# Reshaping a nanobody's contacts with a Pricia Orf172 domain protein

An arginine on a loop of the target offers a binder several holds at once: a charged tip, a long aliphatic stem and a backbone that can form hydrogen bonds. The target is a bacteriophage T5 Orf172 DNA-binding domain-containing protein from Pricia sp., possibly just one domain of it, and the binder is a nanobody. All structures and effects here are computed predictions, with nothing measured in a lab.

Target sequence: MVYYLYIINCVGTDYYKIGVSDRPKSRVVTLQTGCPYCLELVKKYAFKTKLEAYAAEAVTHRVLNDHLVHGEWFKLKYFKLIRWEHITKGNRQQKEYAYRARLLSQQ

Starting nanobody: QVQLVETGGGLVQAGGSLRLSCATSGFISNSYVSGWYRQAPGKERELVASILLEVYPNYADSVKGRFTISRDNAKNTISLEMNSLKPDDTAVYYCNIESVVDPEDNNWGQGTQVTVSS

Predicted starting complex, target first:
């Protein structure tokens, strides 16, 4: 089963949701019911395991923490210039380390 | 407007080692990619090594296995440990931090000369 790190945009805004799903298109539909702006899936990155996808999510949230609005929503003014390959690269062990660090970083 | 100051450059014989250090004037945000670039005479500046979140290093192929980048957020420093140096490593080395979120937030040091003699 394939798991995705997905990025959803509120169209016409700088607001993005970053999460994990095995069905990101279905996730957009679910989220749309609570959002007055049109939602668009703008990126997805496939992972072979759930653990790898959640590790990538944890790293991404940690990198972007200063831009967190609430929940898994971020304000990203320069979205197209973000170097996503720096965030999603690495072996499984490095990604799991970042995931564990995020869980412990109630700092 | 983070200020960056490199130290540790100098003259070394081939096969030798140097450690470069970059002091930053403030906290290195999680959204910064920190790194070292180099520029030899007549060549374009090139990435040597970069690091994200103290844990995700990336290296140019020409330096893999010989160079190690590290980042110490408590000391606001970015270091490059250079081993098994070759004459081809001769260059001015520049410290850089760049926001992955804001393209205008890109900061460079003044550079430090590394010269490797045969």
């Amino acid at each position: 089963m394939v798991y995705y790190l997905y990025i959803i945009n509120c169209v016409g805004t700088d607001y993005y949701k970053i999460g994990v799903s095995d069905r990101p298109k279905s996730r957009v539909v679910t989220l749309q019911t609570g959002c007055p702006y049109c939602l668009e899936l703008v990126k997805k990155y496939a992972f072979k395991t759930k653990l790898e996808a959640y590790a990538a999510e944890a790293v991404t949230h940690r990198v972007l923490n200063d831009h967190l609005v609430h929940g898994e929503w971020f304000k990203l003014k320069y979205f197209k210039l973000i170097r996503w390959e720096h965030i999603t690269k690495g072996n499984r062990q490095q990604k799991e380390y970042a995931y564990r660090a995020r869980l412990l970083s109630q700092q | 407007q983070v200020q960056l100051v490199e130290t540790g450059g100098g003259l070394v014989q081939a096969g030798g080692s140097l450690r470069l250090s970059c002091a930053t004037s403030g906290f290195i945000s999680n959204s910064y990619v920190s790194g070292w670039y180099r520029q030899a005479p007549g060549k374009e500046r090139e990435l040597v090594a970069s690091i994200l979140l103290e844990v995700y290093p990336n290296y140019a192929d020409s330096v893999k296995g010989r160079f190690t980048i590290s980042r110490d957020n408590a000391k606001n420093t970015i270091s490059l440990e250079m081993n098994s140096l070759k004459p081809d490593d001769t260059a001015v080395y520049y410290c850089n931090i760049e926001s992955v979120v804001d393209p205008e937030d890109n900061n460079w040091g003044q550079g430090t000369q590394v010269t490797v003699s045969s």

Numbering is sequential along each chain, not by an antibody scheme. At the start, the binder's CDR3 lies against target H67, Y78, L81 and that arginine, R83. CDR1 and CDR2 meet the helical target residues R62 and V63, with CDR2 reaching on to V59, Q94 and A98. Each variant mutates the binder and is compared with the template, the best design so far.

## P to T at position 57

P57, in CDR2, only grazes target Q94. With threonine, predicted affinity is essentially unchanged, and the template stays. T57 makes a backbone hydrogen bond to Q94, which may do little more than replace one to water.

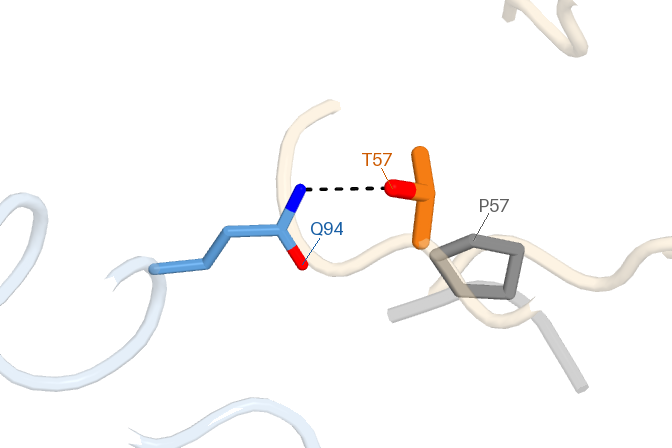
P to T at position 57 beside target Q94, with the old side chain gray, the new one orange and target residues blue. Each close-up shows one of several predicted models, with close polar atoms joined by dashes; the text follows the consensus of the predictions, so the two can differ.

## Y to T at position 56, V to I at position 101

Y56 packs against target V59, Q94 and A98, and V101 against target H67. Predicted affinity holds level, so neither mutation is kept. T56 barely reaches V59 and Q94, while I101 rests on target L64. Binder E54 gains a salt bridge to target R62, and binder N30 leaves target V63. Gains and losses may cancel.

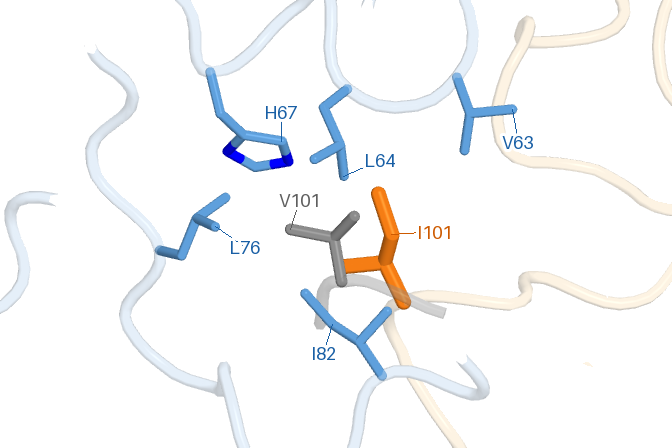
V to I at position 101, with target V63, L64, H67 and I82.

## Y to H at position 32, N to K at position 58

Neither Y32 in CDR1 nor N58 in CDR2 has a steady target contact. The variant leaves predicted affinity about where it was and is dropped. H32 still makes no lasting contact and K58 just brushes target K89, so both probably lie too far out to matter.

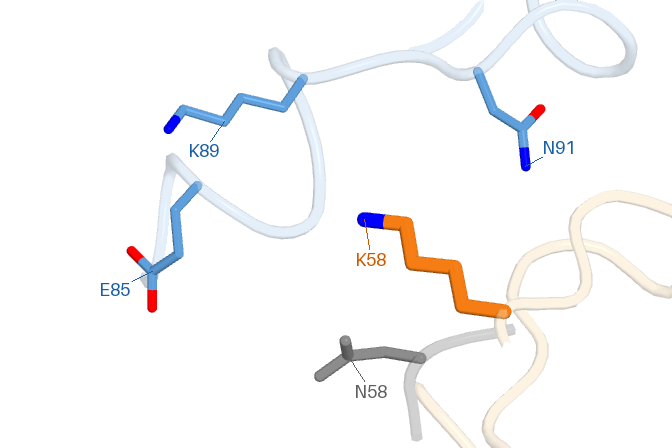
N to K at position 58, with target E85, K89 and N91.

## V to A at position 55, Y to L at position 56

V55 lightly touches target Q94 and Y97, while Y56 lies on target V59, Q94 and A98. Predicted affinity increases, and this variant becomes the template. A55 packs on Y97, and L56 on V59, Q94 and target Q93. Binder L53 also reaches Y97, and the backbone of binder P57 hydrogen-bonds to Q93. Smaller side chains plausibly let CDR2 settle closer to the helix, though the credit belongs to the pair.

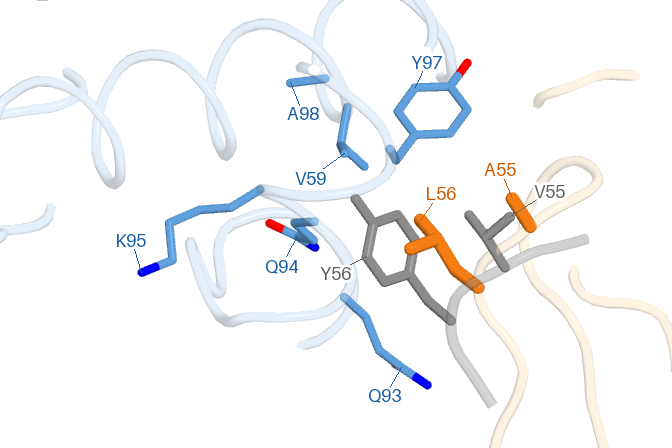
Y to L at position 56 and V to A at position 55, with target V59, Q93, Q94 and Y97.

## V to A at position 100, D to N at position 102

V100 shares a backbone-to-backbone hydrogen bond with target R83, and D102 skims target Y78. There is no clear change in predicted affinity, and the template stands. A100 loses that bond and only grazes R83 and target I82, but N102 packs on Y78. Binder E54 and V101 also gain packing on target Y97 and H67, respectively, perhaps offsetting the loss.

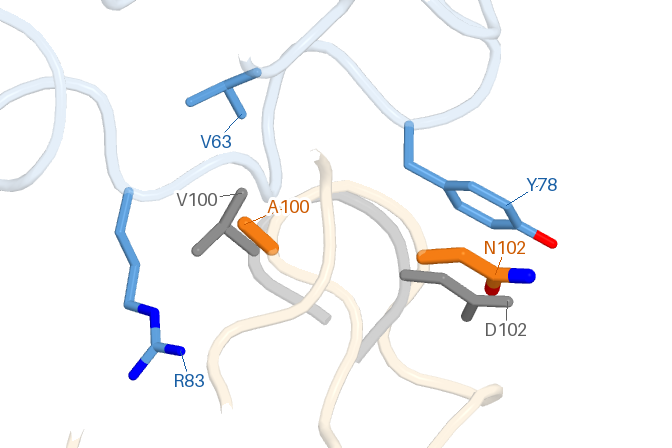
V to A at position 100 and D to N at position 102, with target V63, Y78 and R83.

## L to G at position 53

L53 packs against target R62, V63 and Y97. Predicted affinity decreases sharply, and leucine stays. The variant has no reliably placed complex. Glycine removes the side chain and loosens the backbone, probably depriving CDR2 of a hydrophobic anchor.

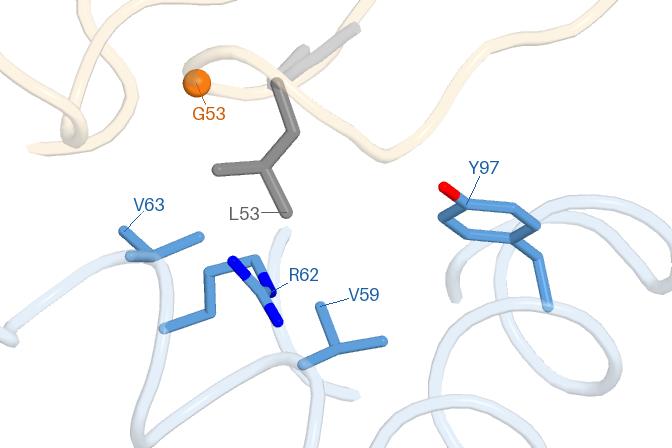
L to G at position 53, with target V59, R62, V63 and Y97.

## L to Y at position 56, S to D at position 99

L56 rests on target V59, Q93 and Q94, and S99 has slight contact with target R83. This pair decreases predicted affinity and is discarded. Y56 keeps V59 and Q94 and hydrogen-bonds to target R62, while D99 finds no steady partner. Binder V100 gains target H86 and I87, but the L53 contact with target Y97 and the P57 bond to Q93 disappear. The ring may push CDR2 out of its closer fit, although D99 could contribute.

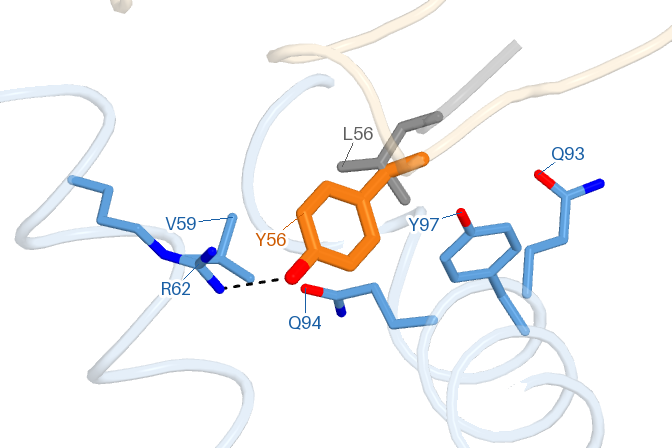
L to Y at position 56, with target V59, R62, Q93, Q94 and Y97.

## S to L at position 31

S31, in CDR1, sits at the edge of target V63. Predicted affinity decreases, so serine remains. L31 packs on V63 and target H67, and these added contacts do not explain the decline.

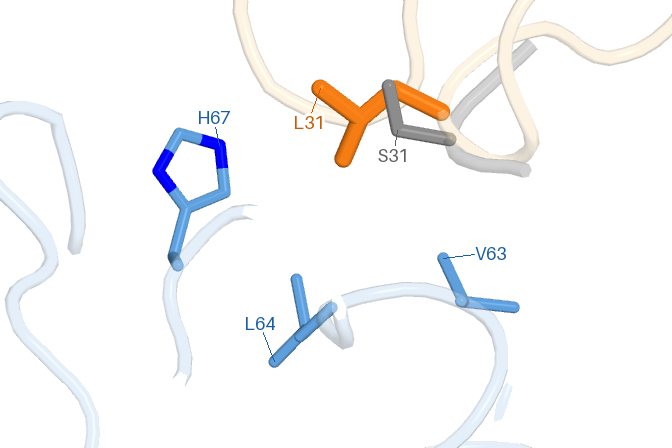
S to L at position 31, with target V63, L64 and H67.

## E to D at position 98, V to L at position 100

E98 forms a salt bridge with target R83, and V100 bonds to that arginine's backbone. Together the mutations increase predicted affinity, and both enter the template. D98 keeps the salt bridge. L100 keeps the backbone bond and packs against target R83, H86 and I87. Binder S99 adds a backbone hydrogen bond to R83, while binder L52 loses contact with I87. The shorter acid may draw the loop inward as leucine covers a nonpolar patch, but their effects are not separated.

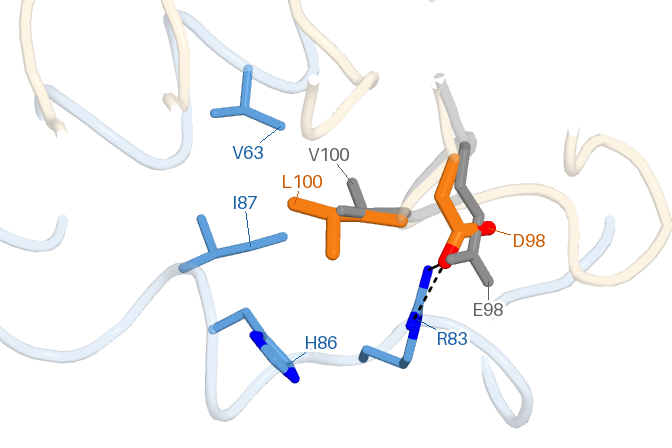
V to L at position 100 and E to D at position 98, with target V63, R83, H86 and I87.

## D to P at position 98

D98 pairs its negative charge with target R83. Proline decreases predicted affinity and is not kept. P98 has no steady contact, and hydrogen bonds from binder S99 to R83 and from binder S29 to target D66 vanish. Both the missing charge and proline's constrained backbone are plausible causes.

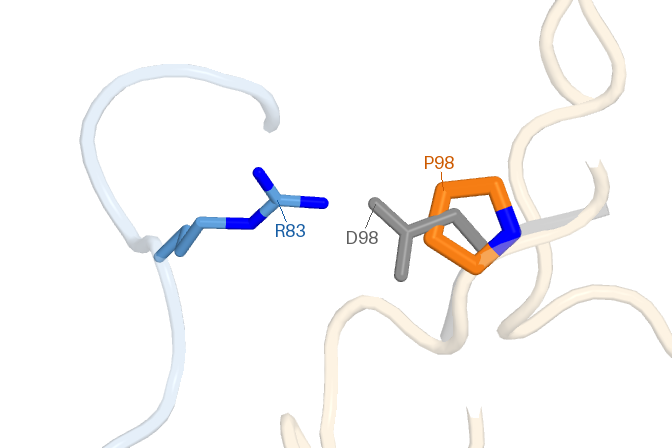
D to P at position 98, with target R83.

## L to R at position 100, D to G at position 102

L100 covers target R83, H86 and I87, whereas D102 has no stable contact in this template. A large decrease in predicted affinity follows, and the template is retained. R100 keeps its backbone bond and packing with R83, but gives up H86 and I87 and brings two positive charges together. G102 barely meets target Y78 and L81. Binder V101 gains target L64, and binder N30 loses target V63. Repulsion is a likely factor, though glycine's flexibility may add to it.

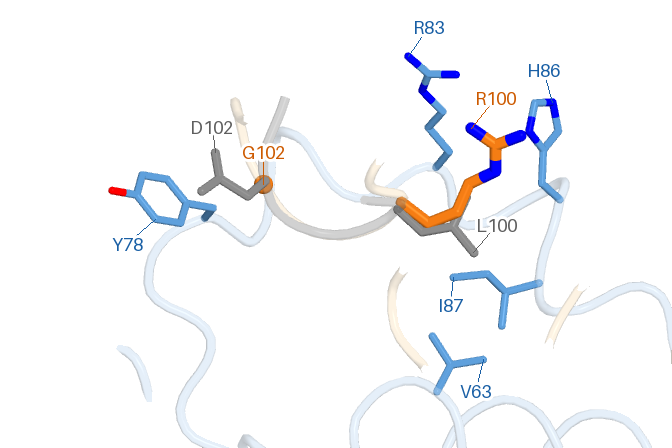
L to R at position 100 and D to G at position 102, with target R83, H86, I87 and Y78.

## L to F at position 56, S to T at position 99

L56 contacts target V59, Q93, Q94 and Y97, and the S99 backbone bonds to target R83. Predicted affinity decreases steeply, and both mutations are dropped. No trustworthy binding arrangement emerges. A rigid ring could crowd CDR2, or threonine's branch could distort CDR3, and this variant cannot tell which.

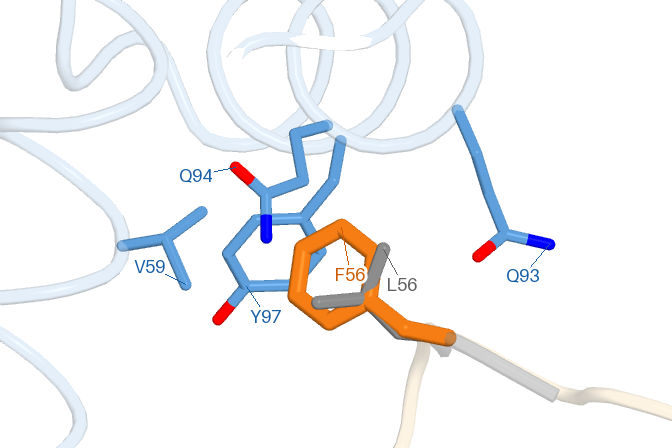
L to F at position 56, overlaid on the template's pose, with target V59, Q93, Q94 and Y97.

## L to Y at position 100

L100 combines packing on target R83, H86 and I87 with its backbone bond to R83. With tyrosine, predicted affinity decreases greatly, so leucine stays. Y100 touches the same residues and binder V101 gains target H67, but the backbone bond is gone. The bulky ring probably holds the two backbones apart.

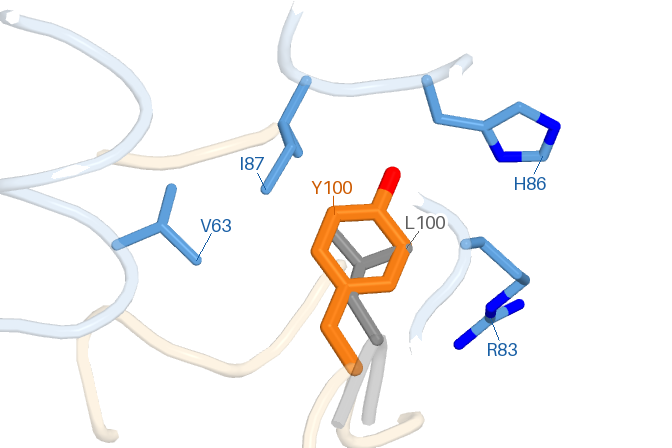
L to Y at position 100, with target V63, R83, H86 and I87.

## S to Y at position 29, E to I at position 54

S29 hydrogen-bonds to target D66, and E54 lightly touches target R62 and Y97. The variant decreases predicted affinity and is set aside. Y29 only brushes D66, and I54 has no steady contact. Binder L56 and P57 both lose their hold on target Q93. Losing the serine's bond, shifting CDR2, or both could be responsible.

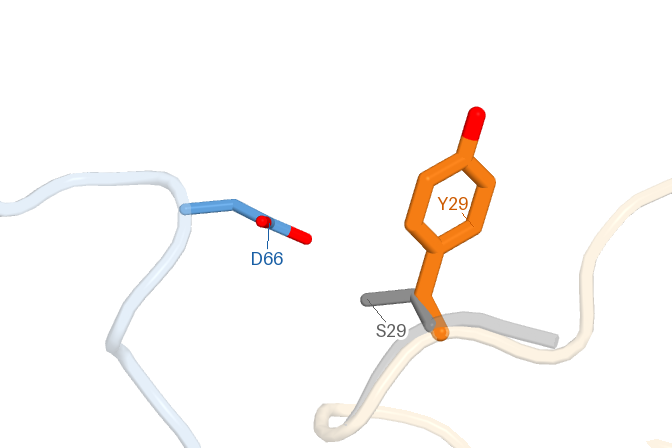
S to Y at position 29, with target D66.

## L to P at position 53

The side chain of L53 spans target R62, V63 and Y97. Predicted affinity decreases by a wide margin, leaving the template in place. The complex cannot be modelled with confidence. Proline is nonpolar, but it likely lacks leucine's reach and may bend the loop.

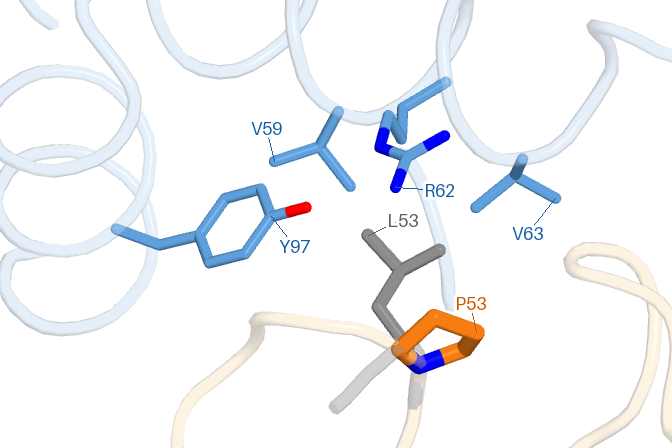
L to P at position 53, overlaid on the template's pose, with target V59, R62, V63 and Y97.

## D to L at position 102

D102 makes no persistent contact with the target. Leucine increases predicted affinity and is carried forward. L102 packs on target Y78, while binder L53 gains target V59 and binder V101 gains target H67. A nonpolar side chain probably suits the aromatic ring better than a charge that prefers water. Polar N102 also reached Y78 without a net gain, though alongside another mutation.

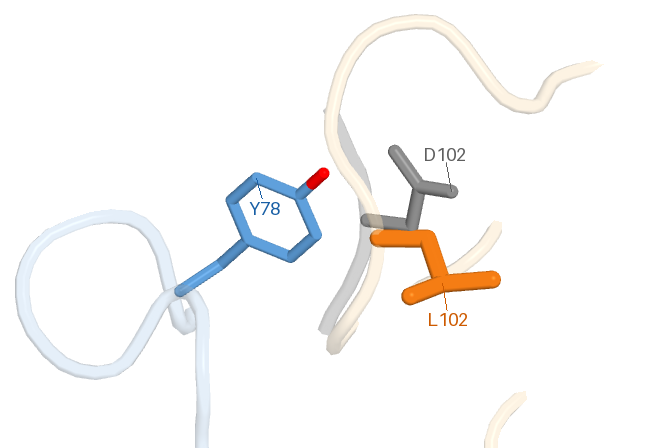
D to L at position 102, with target Y78.

## L to Y at position 53, P to Y at position 103

L53 packs on target V59, R62, V63 and Y97, and P103 on target Y78 and L81. The decrease in predicted affinity is large, and neither tyrosine is kept. Y53 holds only R62 and V63, and Y103 merely grazes L81 and target R83. Binder L56, P57 and N58 pick up target A98, Y97 and Q94, respectively, while A55 leaves Y97 and the contacts with target Q93 are lost. CDR2 appears to slide, but either ring could be the misfit.

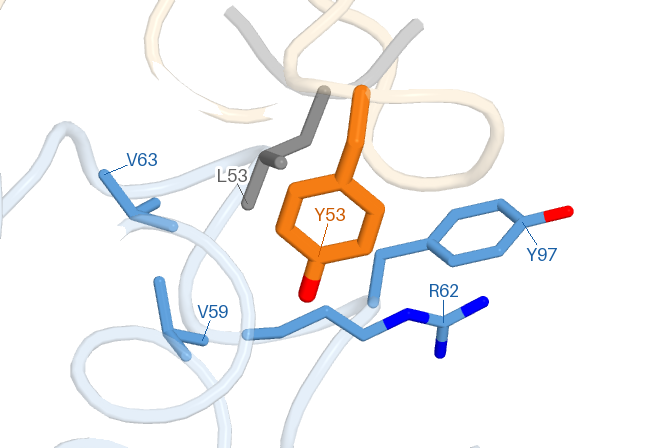
L to Y at position 53, with target V59, R62, V63 and Y97.

## What this target wants from a binder

The best design carries A55, L56, D98, L100 and L102. Its interface is modelled with confidence, and its predicted affinity is far above that of the starting nanobody.

Final nanobody: QVQLVETGGGLVQAGGSLRLSCATSGFISNSYVSGWYRQAPGKERELVASILLEALPNYADSVKGRFTISRDNAKNTISLEMNSLKPDDTAVYYCNIDSLVLPEDNNWGQGTQVTVSS

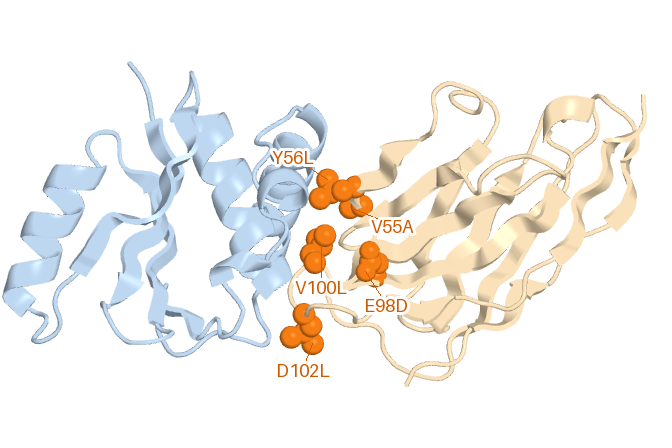
The final complex, with the target pale blue, the binder pale orange and side chains that differ from the start as orange spheres.

On the target's helices, the predictions favor compact aliphatic side chains in CDR2. Binder L53 spans target V59, R62, V63 and Y97, while the A55 and L56 pair fits against target Y97, V59, Q93 and Q94. In CDR1, they favor keeping small polar residues, including S29 and N30, which hydrogen-bond to target D66 and the backbone of target R62.

Around target R83, they favor an acid at binder position 98, backbone hydrogen bonds from positions 99 and 100, and a leucine at 100 that also covers target H86 and I87. Nonpolar V101, L102 and P103 extend the binder's contact over target H67, I82, Y78 and L81.

The predictions argue against glycine or proline at binder position 53, proline at 98, leucine at 31 and tyrosine at 100. On evidence from paired mutations only, they also discourage aromatic rings at 53, 56 and 103 and a positive charge at 100. Added contacts alone are a poor guide, and the favored side chains are those that fill space while preserving the backbone hydrogen bonds.